A minibinder against an Eikenella CPCC domain protein

The starting design was an 81-residue helical minibinder that lay with its second, third and fourth helices against a cysteine-rich CPCC domain-containing protein from Eikenella. All structures and binding effects described here were computed, not measured.

Target sequence: MVIDREQAMRQLAEHEISQLSDEQKLNLVLDYWYLFEDFDLSHELKFFLANHEAESLTEYTDFFRLIVLIGLADKCKIFNNKYLAEELKRYTQNEFQVSGNEKQTLSPCPCCSFYSLSPPTDYAVCPICQWENDGTAGEQYSAINRGTLSRYRENFLKKHSKSPLQTKYIL

Starting binder: SNEFLDEYFSRHDRGLSDDDERRVREYFELAKDALRRYRNGEGDVEYNFQRARNLQLLIIRILKRAGYTHEEIFELFREIR

Computed backbone of the complex, before any changes:
Amino acid sequence: MVIDREQAMRQLAEHEISQLSDEQKLNLVLDYWYLFEDFDLSHELKFFLANHEAESLTEYTDFFRLIVLIGLADKCKIFNNKYLAEELKRYTQNEFQVSGNEKQTLSPCPCCSFYSLSPPTDYAVCPICQWENDGTAGEQYSAINRGTLSRYRENFLKKHSKSPLQTKYIL
Amino acid sequence: SNEFLDEYFSRHDRGLSDDDERRVREYFELAKDALRRYRNGEGDVEYNFQRARNLQLLIIRILKRAGYTHEEIFELFREIR
């Protein structure tokens, strides 16, 4: 079965949400509370978010389900097409071929080189190597990363020298 | 200096380093400015929105690493908006 990347990410999100507790889903809603203004959300949900404080949200209900799905799908954007297909097979027992440009919306992280940052990349945080892209380069000291880009990269490569990261991510 | 931020860090003393506090203060002002430009339609609106989003995520990361709660971070973001 051939599907595009966006469909694959949405289907994976539907499977992943079924594995989450209500507490885990609530934490995801809170993590995205101020970050989902550009999400395609219902008017009712947008109105609720605009008129309530985050601390008033003490329990998860399926009223917030779309936020969780969008957030889970967004996390999948860094996976390569082969990995998306493998994860769908693991959940569904069906063979998939995922089509689409893996690099269309992403730029390479200056630290790990994986395609993981949405442009504009200034101040973006790499979800793979955790580099906080503060504009420092090479041997410049980065206060926020507590080191240089070069040292951070060396430590990341050493930590993952035996990890098959290329089987999951886009290089 | 910023009177709100002075009070905020006084109330929420989590042992944030001087360097990290200075960076949060800088990113706070940059995020406020980017959101203001976004709301006013100044320059590239999409760029300013995404820049503000990146800066807010960076603030979250610094504060969470220092042990701040979602509630404490949301207090800061209400002032940015």
């Amino acid at each position: 079965m051939v599907i595009d990347r966006e469909q694959a990410m949405r289907q994976l999100a539907e499977h992943e949400i079924s594995q989450l507790s209500d507490e885990q889903k609530l934490n995801l809603v809170l993590d995205y509370w101020y970050l989902f203004e550009d999400f395609d959300l219902s008017h009712e949900l947008k109105f609720f978010l605009a008129n309530h404080e985050a601390e008033s949200l003490t329990e998860y209900t399926d009223f917030f389900r779309l936020i969780v799905l969008i957030g889970l799908a967004d996390k999948c954007k860094i996976f390569n097409n082969k990995y998306l297909a493998e994860e769908l097979k693991r959940y569904t027992q069906n063979e998939f071929q995922v089509s689409g440009n893996e690099k269309q919306t992403l730029s390479p992280c200056p630290c790990c080189s994986f395609y993981s940052l949405s442009p504009p990349t200034d101040y973006a945080v790499c979800p793979i190597c955790q580099w906080e892209n503060d504009g420092t380069a090479g041997e410049q000291y980065s206060a926020i990363n507590r080191g240089t880009l070069s040292r951070y990269r060396e430590n990341f490569l050493k930590k993952h020298s035996k990890s098959p990261l290329q089987t999951k991510y886009i290089l | 200096s910023n009177e709100f931020l002075d009070e905020y860090f006084s109330r929420h003393d989590r042992g944030l380093s001087d360097d990290d506090e200075r960076r949060v203060r800088e990113y706070f002002e940059l995020a406020k400015d980017a959101l203001r430009r976004y709301r006013n339609g100044e320059g590239d609106v999409e760029y300013n929105f995404q820049r503000a989003r990146n800066l807010q995520l960076l603030i979250i990361r610094i504060l969470k690493r220092a042990g701040y709660t979602h509630e404490e971070i949301f207090e800061l973001f209400r002032e940015i908006r």

Helix 3 ran through the middle of the interface. On one side, it joined helix 2 around the target's Y123 and reached the nearby P120 and E132. On the other, helix 4 rested on the target helix bearing L30, W33 and Y34. Each mutant was compared with the parent sequence, meaning the best design up to that point.

The first mutation was R to L at position 53, in helix 3, where the arginine only grazed the target's L35, F39 and D74. Adding it was predicted to weaken binding, and it was dropped. The leucine did settle against target L35, but that contact apparently did not make up for losing a polar side chain near an acidic surface.

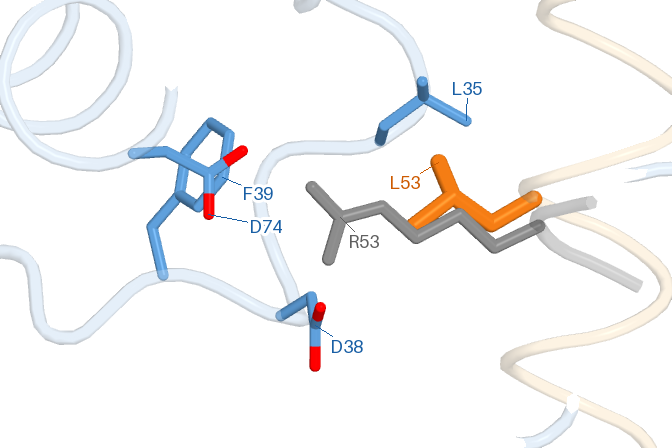
R to L at position 53, with the old side chain in gray, the new one in orange, and target L35, D38, F39 and D74 in blue. The close-ups each come from a single predicted structure, whose polar contacts are dashed; the text goes by what most predictions agree on, which may be fewer bonds.

Next came H to R at position 70 with F to L at position 74, both in helix 4. The histidine touched target L30 and hydrogen-bonded to D31, while the phenylalanine lay against target L30, W33, Y34 and A54. This mutant was expected to bind less strongly than the parent sequence. The arginine lost the hydrogen bond, and the leucine reached only target Y34 and A54. Either loss could have been responsible.

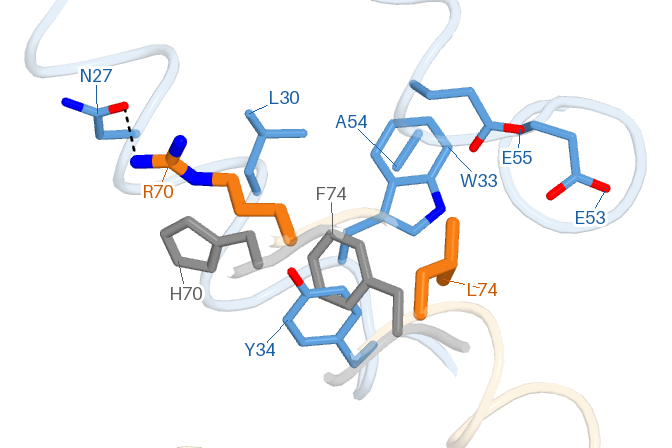
H to R at position 70 and F to L at position 74, beside target L30, W33, Y34 and A54.

In helix 3, Y to I at position 47 was paired with K to W at position 64. The tyrosine rested on target P120, and the lysine formed a salt bridge with target D31. The computed verdict was a large loss. The mutant could not be placed reliably on the target, so there were no new contacts to interpret and no way to divide the blame.

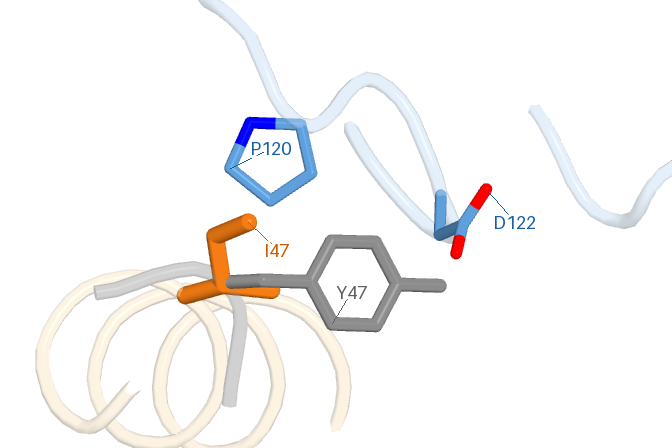
Y to I at position 47, near target P120 and D122.

R to Y at position 51 replaced a helix 3 arginine that paired with the charge of target D122 and leaned on Y123. Built into the parent sequence, it tightened predicted binding and was carried forward. The tyrosine packed against both target residues, suggesting that a broad ring was worth more on this surface than a flexible salt bridge.

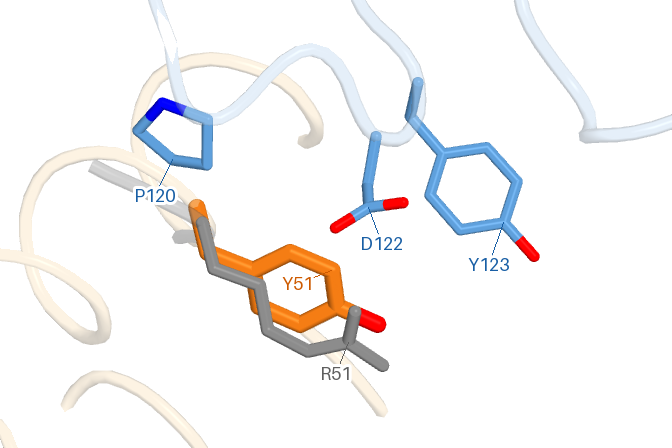
R to Y at position 51, with target P120, D122 and Y123.

F to A at position 74 removed the helix 4 ring, which now touched target L30, Y34, A54 and E55. In modelled binding, the advantage went to the parent sequence. Alanine retained only the contact with target Y34, and the binder's H70 and R78 lost their polar links to the target. A methyl group was probably too small to fill the space.

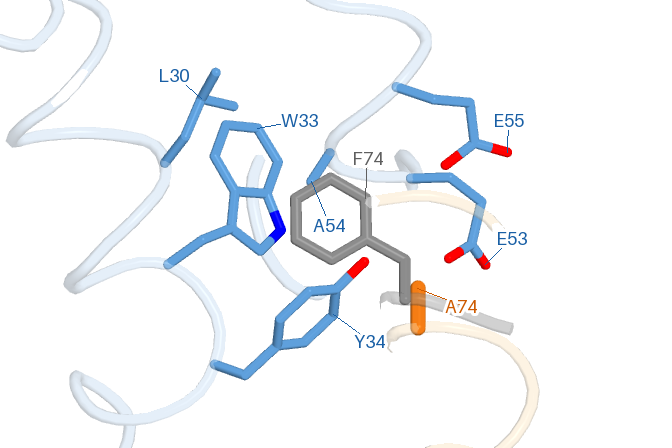
F to A at position 74, among target L30, W33, Y34, A54 and E55.

R to Y at position 53 returned to the helix 3 arginine, then just brushing target D38 and F39. It seemed to leave predicted affinity lower. Like leucine before it, tyrosine found target L35, so extra packing on that residue appeared to be a poor trade for the arginine.

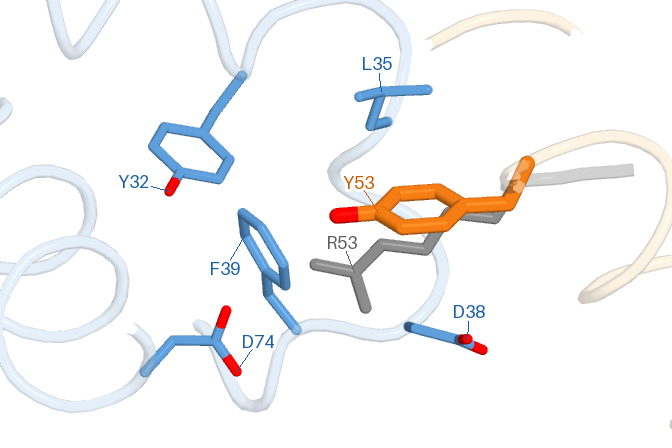
R to Y at position 53, with target Y32, L35, D38, F39 and D74.

Farther along helix 3, R to Y at position 61 changed a residue that lay on target V125, hydrogen-bonded to Q130 and formed a salt bridge with E132. Adding this mutation was expected to make binding weaker. The tyrosine merely rested against target E132, presumably because a neutral ring could not supply arginine's charge and spread of hydrogen-bond donors.

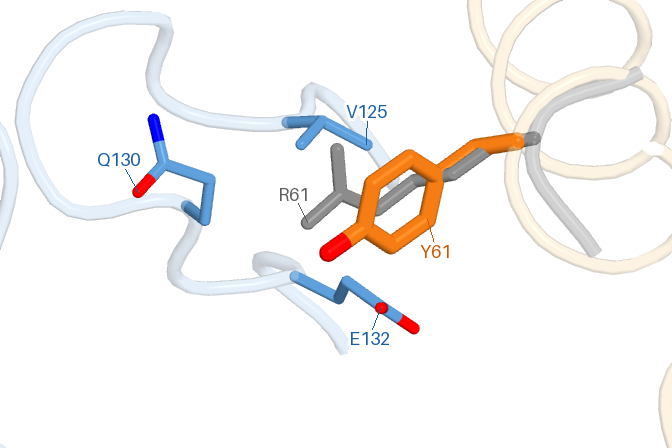
R to Y at position 61, facing target V125, Q130 and E132.

H to V at position 70 exchanged the helix 4 histidine that touched target L30 and hydrogen-bonded to D31. The mutant was computed to bind more strongly and became the parent sequence. Valine nestled among target L26, N27, L30 and L57, a leucine-rich patch that likely suited a compact hydrophobic group. The whole binder also shifted, bringing its Y38 against target F39, with a hydrogen bond to the backbone there, and its F49 onto target Y34.

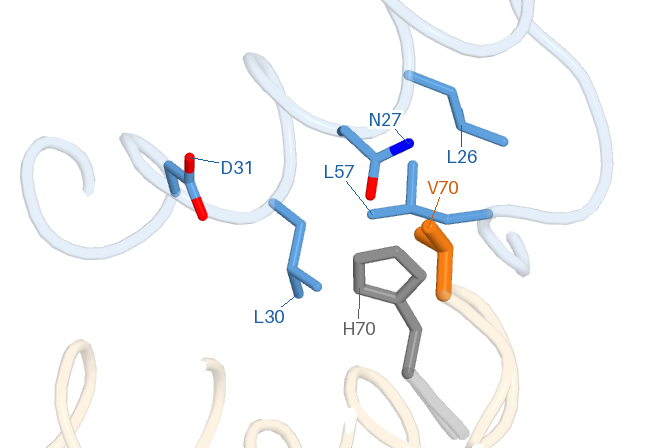
H to V at position 70, with target L26, N27, L30, D31 and L57.

V to T at position 70 was then combined with F to Y at position 74. The valine occupied the leucine patch, and the phenylalanine now met target L30, W33, E55 and L57. The predicted verdict was a large loss. Threonine held no lasting contact, and the binder moved, parting its Y38 from target F39, although the new tyrosine hydrogen-bonded to the backbone of target L30. A hydroxyl among leucines was a plausible cause, but the two mutations were not separated.

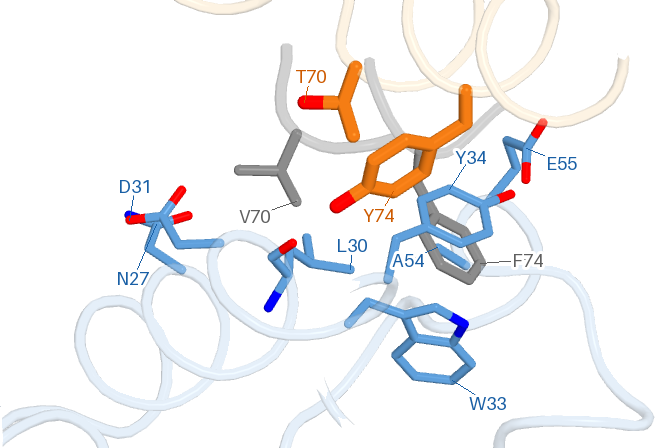
V to T at position 70 and F to Y at position 74, near target L30, W33, Y34, A54 and E55.

E to Q at position 71 neutralized a helix 4 glutamate that hydrogen-bonded to target S56 and touched T58. Introduced into the parent sequence, it greatly loosened modelled binding. Glutamine only skimmed target E55, L57 and T58, and the binder's Y38 again left target F39. The carboxylate, a stronger hydrogen-bond acceptor than the amide, may have helped pin the binder to this loop.

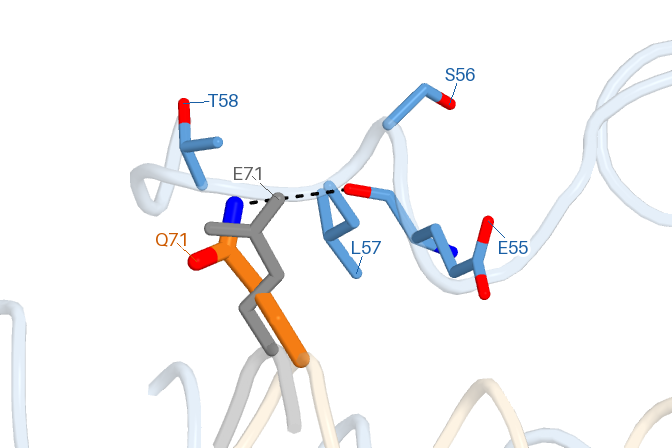
E to Q at position 71, beside target E55, S56, L57 and T58.

N to Y at position 54 altered the middle of helix 3, where asparagine hydrogen-bonded to the target backbone at P120 and D122 and touched Y123 and A124. The binding prediction favored the parent sequence by a wide margin. No trustworthy arrangement of the complex emerged. Most likely the ring was too bulky for the site and could not reproduce the amide's backbone bonds.

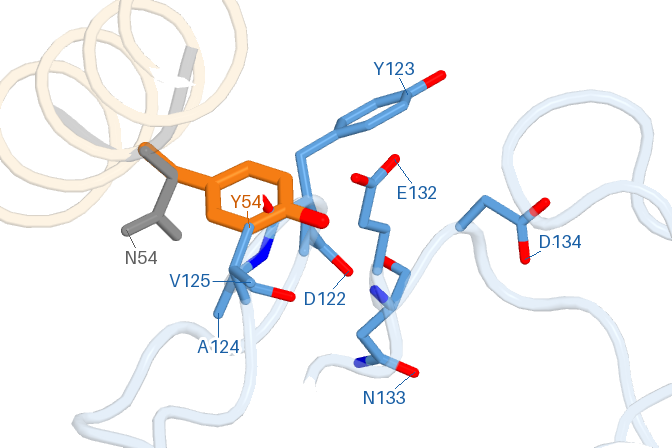
N to Y at position 54, overlaid on the pose of the parent sequence, with target D122, Y123, A124, V125 and E132.

In helix 2, L to I at position 35 came with Y to W at position 38. The leucine touched target E37, while the tyrosine lay along target D38 and F39, hydrogen-bonding to D38 and to the backbone of E37 and F39. The pair appeared to leave computed affinity lower. Isoleucine made no consistent contact, and tryptophan simply leaned on target E37. The missing tyrosine hydrogen bonds offered one explanation, though either mutation could have contributed.

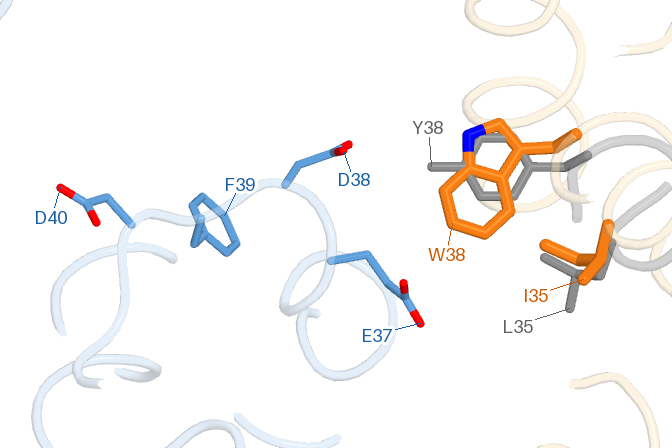
L to I at position 35 and Y to W at position 38, along target E37, D38, F39 and D40.

V to S at position 70 changed only the valine seated among target L26, N27, L30 and L57. Adding it was predicted to make binding much weaker. Serine found no stable partner, the binder shifted, and its Y38 and F49 came away from target F39 and Y34, respectively. This was more direct evidence that the patch favored a hydrophobic side chain.

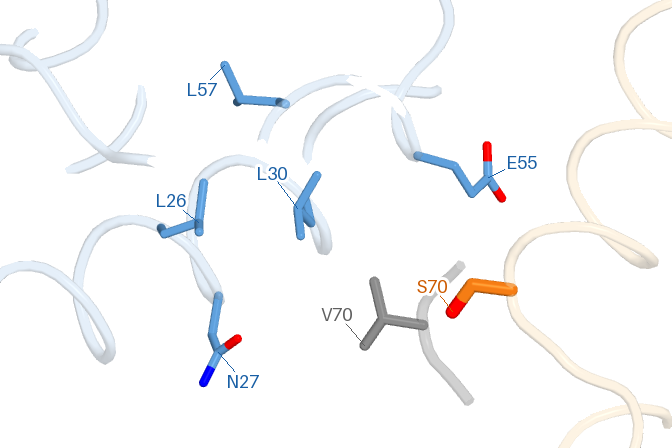
V to S at position 70, with target L26, N27, L30, E55 and L57.

Another mutant joined D to A at position 20 with V to Q at position 70. The aspartate, in helix 2, formed a salt bridge with target R146, and the valine sat in the leucine patch. The mutant was modelled as binding far less strongly than the parent sequence. Alanine lost the bridge, while glutamine touched target L30 and bonded to its backbone but missed the other leucines. That fitted a hydrophobic preference at position 70, leaving the cost of the lost bridge unknown.

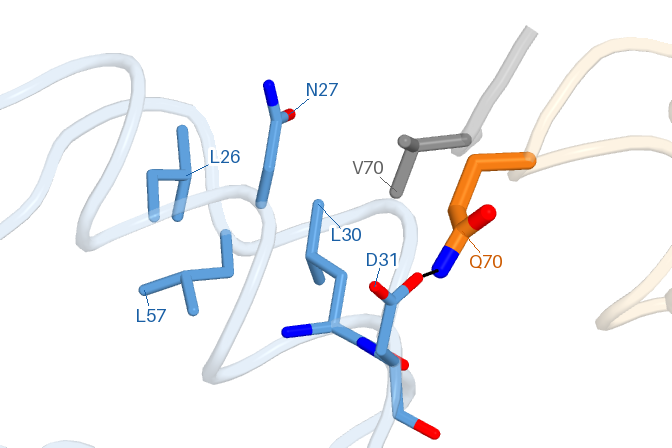
V to Q at position 70, among target L26, N27, L30, D31 and L57.

I to V at position 73 shortened a helix 4 side chain that rested on target L30. The computed verdict was a large loss. Valine scarcely reached that leucine, and the binder's R23 and Y38 lost their hold on target I144 and F39, respectively. The missing methyl group may have mattered for seating the whole binder.

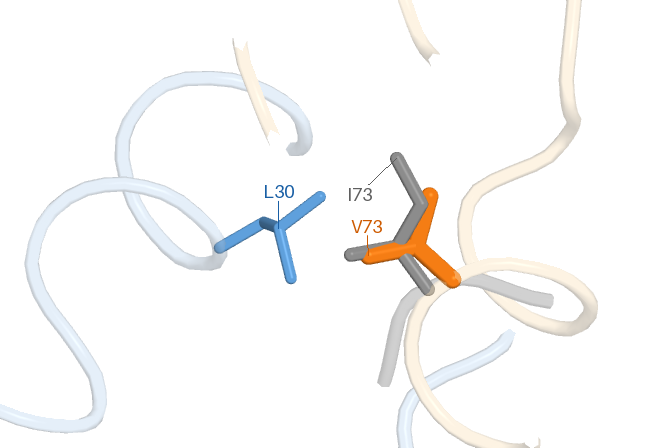
I to V at position 73, next to target L30.

Back in helix 3, R to H at position 53 was paired with Q to S at position 56. By now the arginine lay against target Y34 and hydrogen-bonded to the backbone of S118, while the glutamine made only glancing contact with target Y34. Together the mutations tightened predicted binding, and both were kept. Histidine packed against target Y32 and Y34, hydrogen-bonding to Y34 and the backbone of D31. Serine touched and hydrogen-bonded to target W33. Shorter polar side chains seemed to fit this aromatic stretch well, although neither could be credited alone.

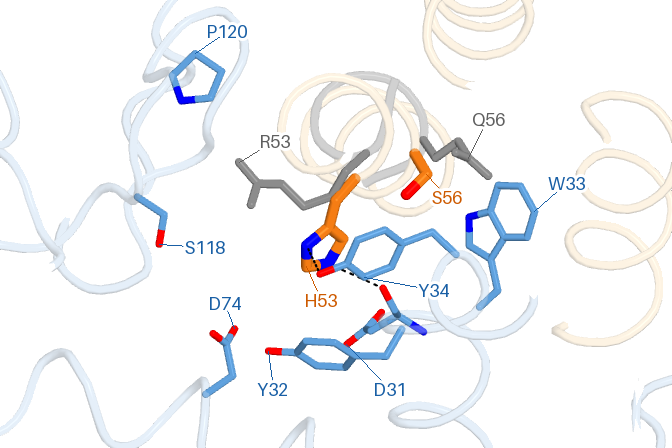
R to H at position 53 and Q to S at position 56, with target D31, Y32, W33, Y34 and S118.

F to I at position 77 replaced a helix 4 ring lying across target L30 and W33. In computed binding, the parent sequence had the advantage. Isoleucine kept no persistent contact with the target, probably because it lacked the ring's reach and flat face.

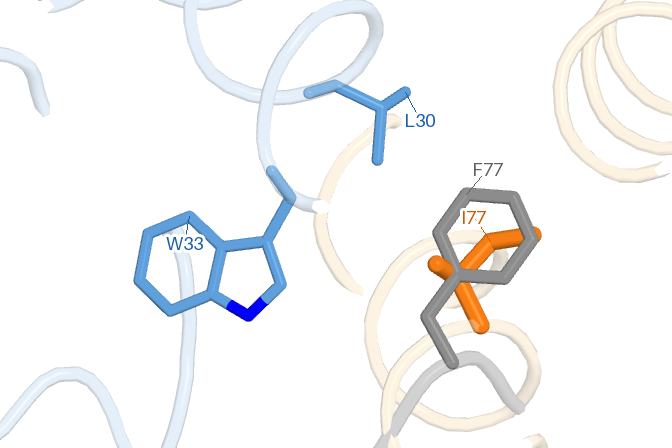
F to I at position 77, beside target L30 and W33.

The best design overall carried R to Y at position 51, R to H at position 53, Q to S at position 56 and H to V at position 70. It was predicted to bind far better than the starting design, with a confidently modelled interface.

Final binder: SNEFLDEYFSRHDRGLSDDDERRVREYFELAKDALRRYRNGEGDVEYNFQYAHNLSLLIIRILKRAGYTVEEIFELFREIR

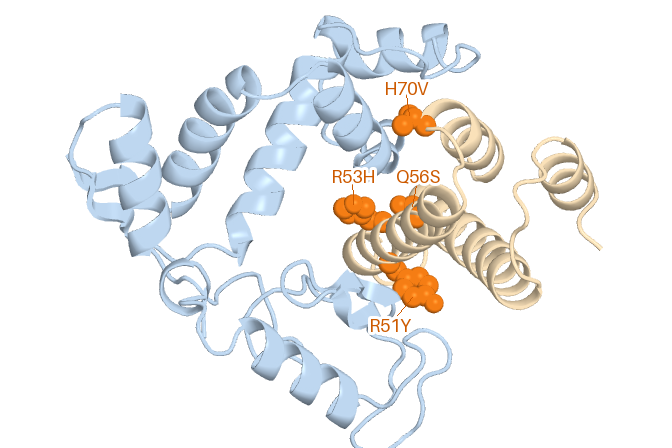
The final complex, with the target in pale blue, the binder in pale orange and the mutated side chains as orange spheres.

Taken together, the predictions favored hydrophobic packing from helix 4 around the target's L26, L30, W33 and L57. On the binder, that meant a compact valine at 70, the full length of isoleucine at 73 and phenylalanine rings at 74 and 77, with glutamate at 71 meeting the adjacent target loop. Around the target's Y123 and E132, they favored an aromatic residue at binder position 51, a small amide able to bond to the backbone at 54, and arginine at 61. Between these regions, the preferred binder had histidine at 53 together with serine at 56, and it retained its L35 and Y38 beside target E37.

The changes to avoid, by the same predictions, were polar side chains at binder position 70, smaller ones at 73, 74 or 77, leucine or tyrosine at 53, a bulky ring at 54, and loss of charge at 61 or 71. Even conservative mutations carried large predicted costs in helix 4, where a small local change came with lost contacts on the far side of the interface.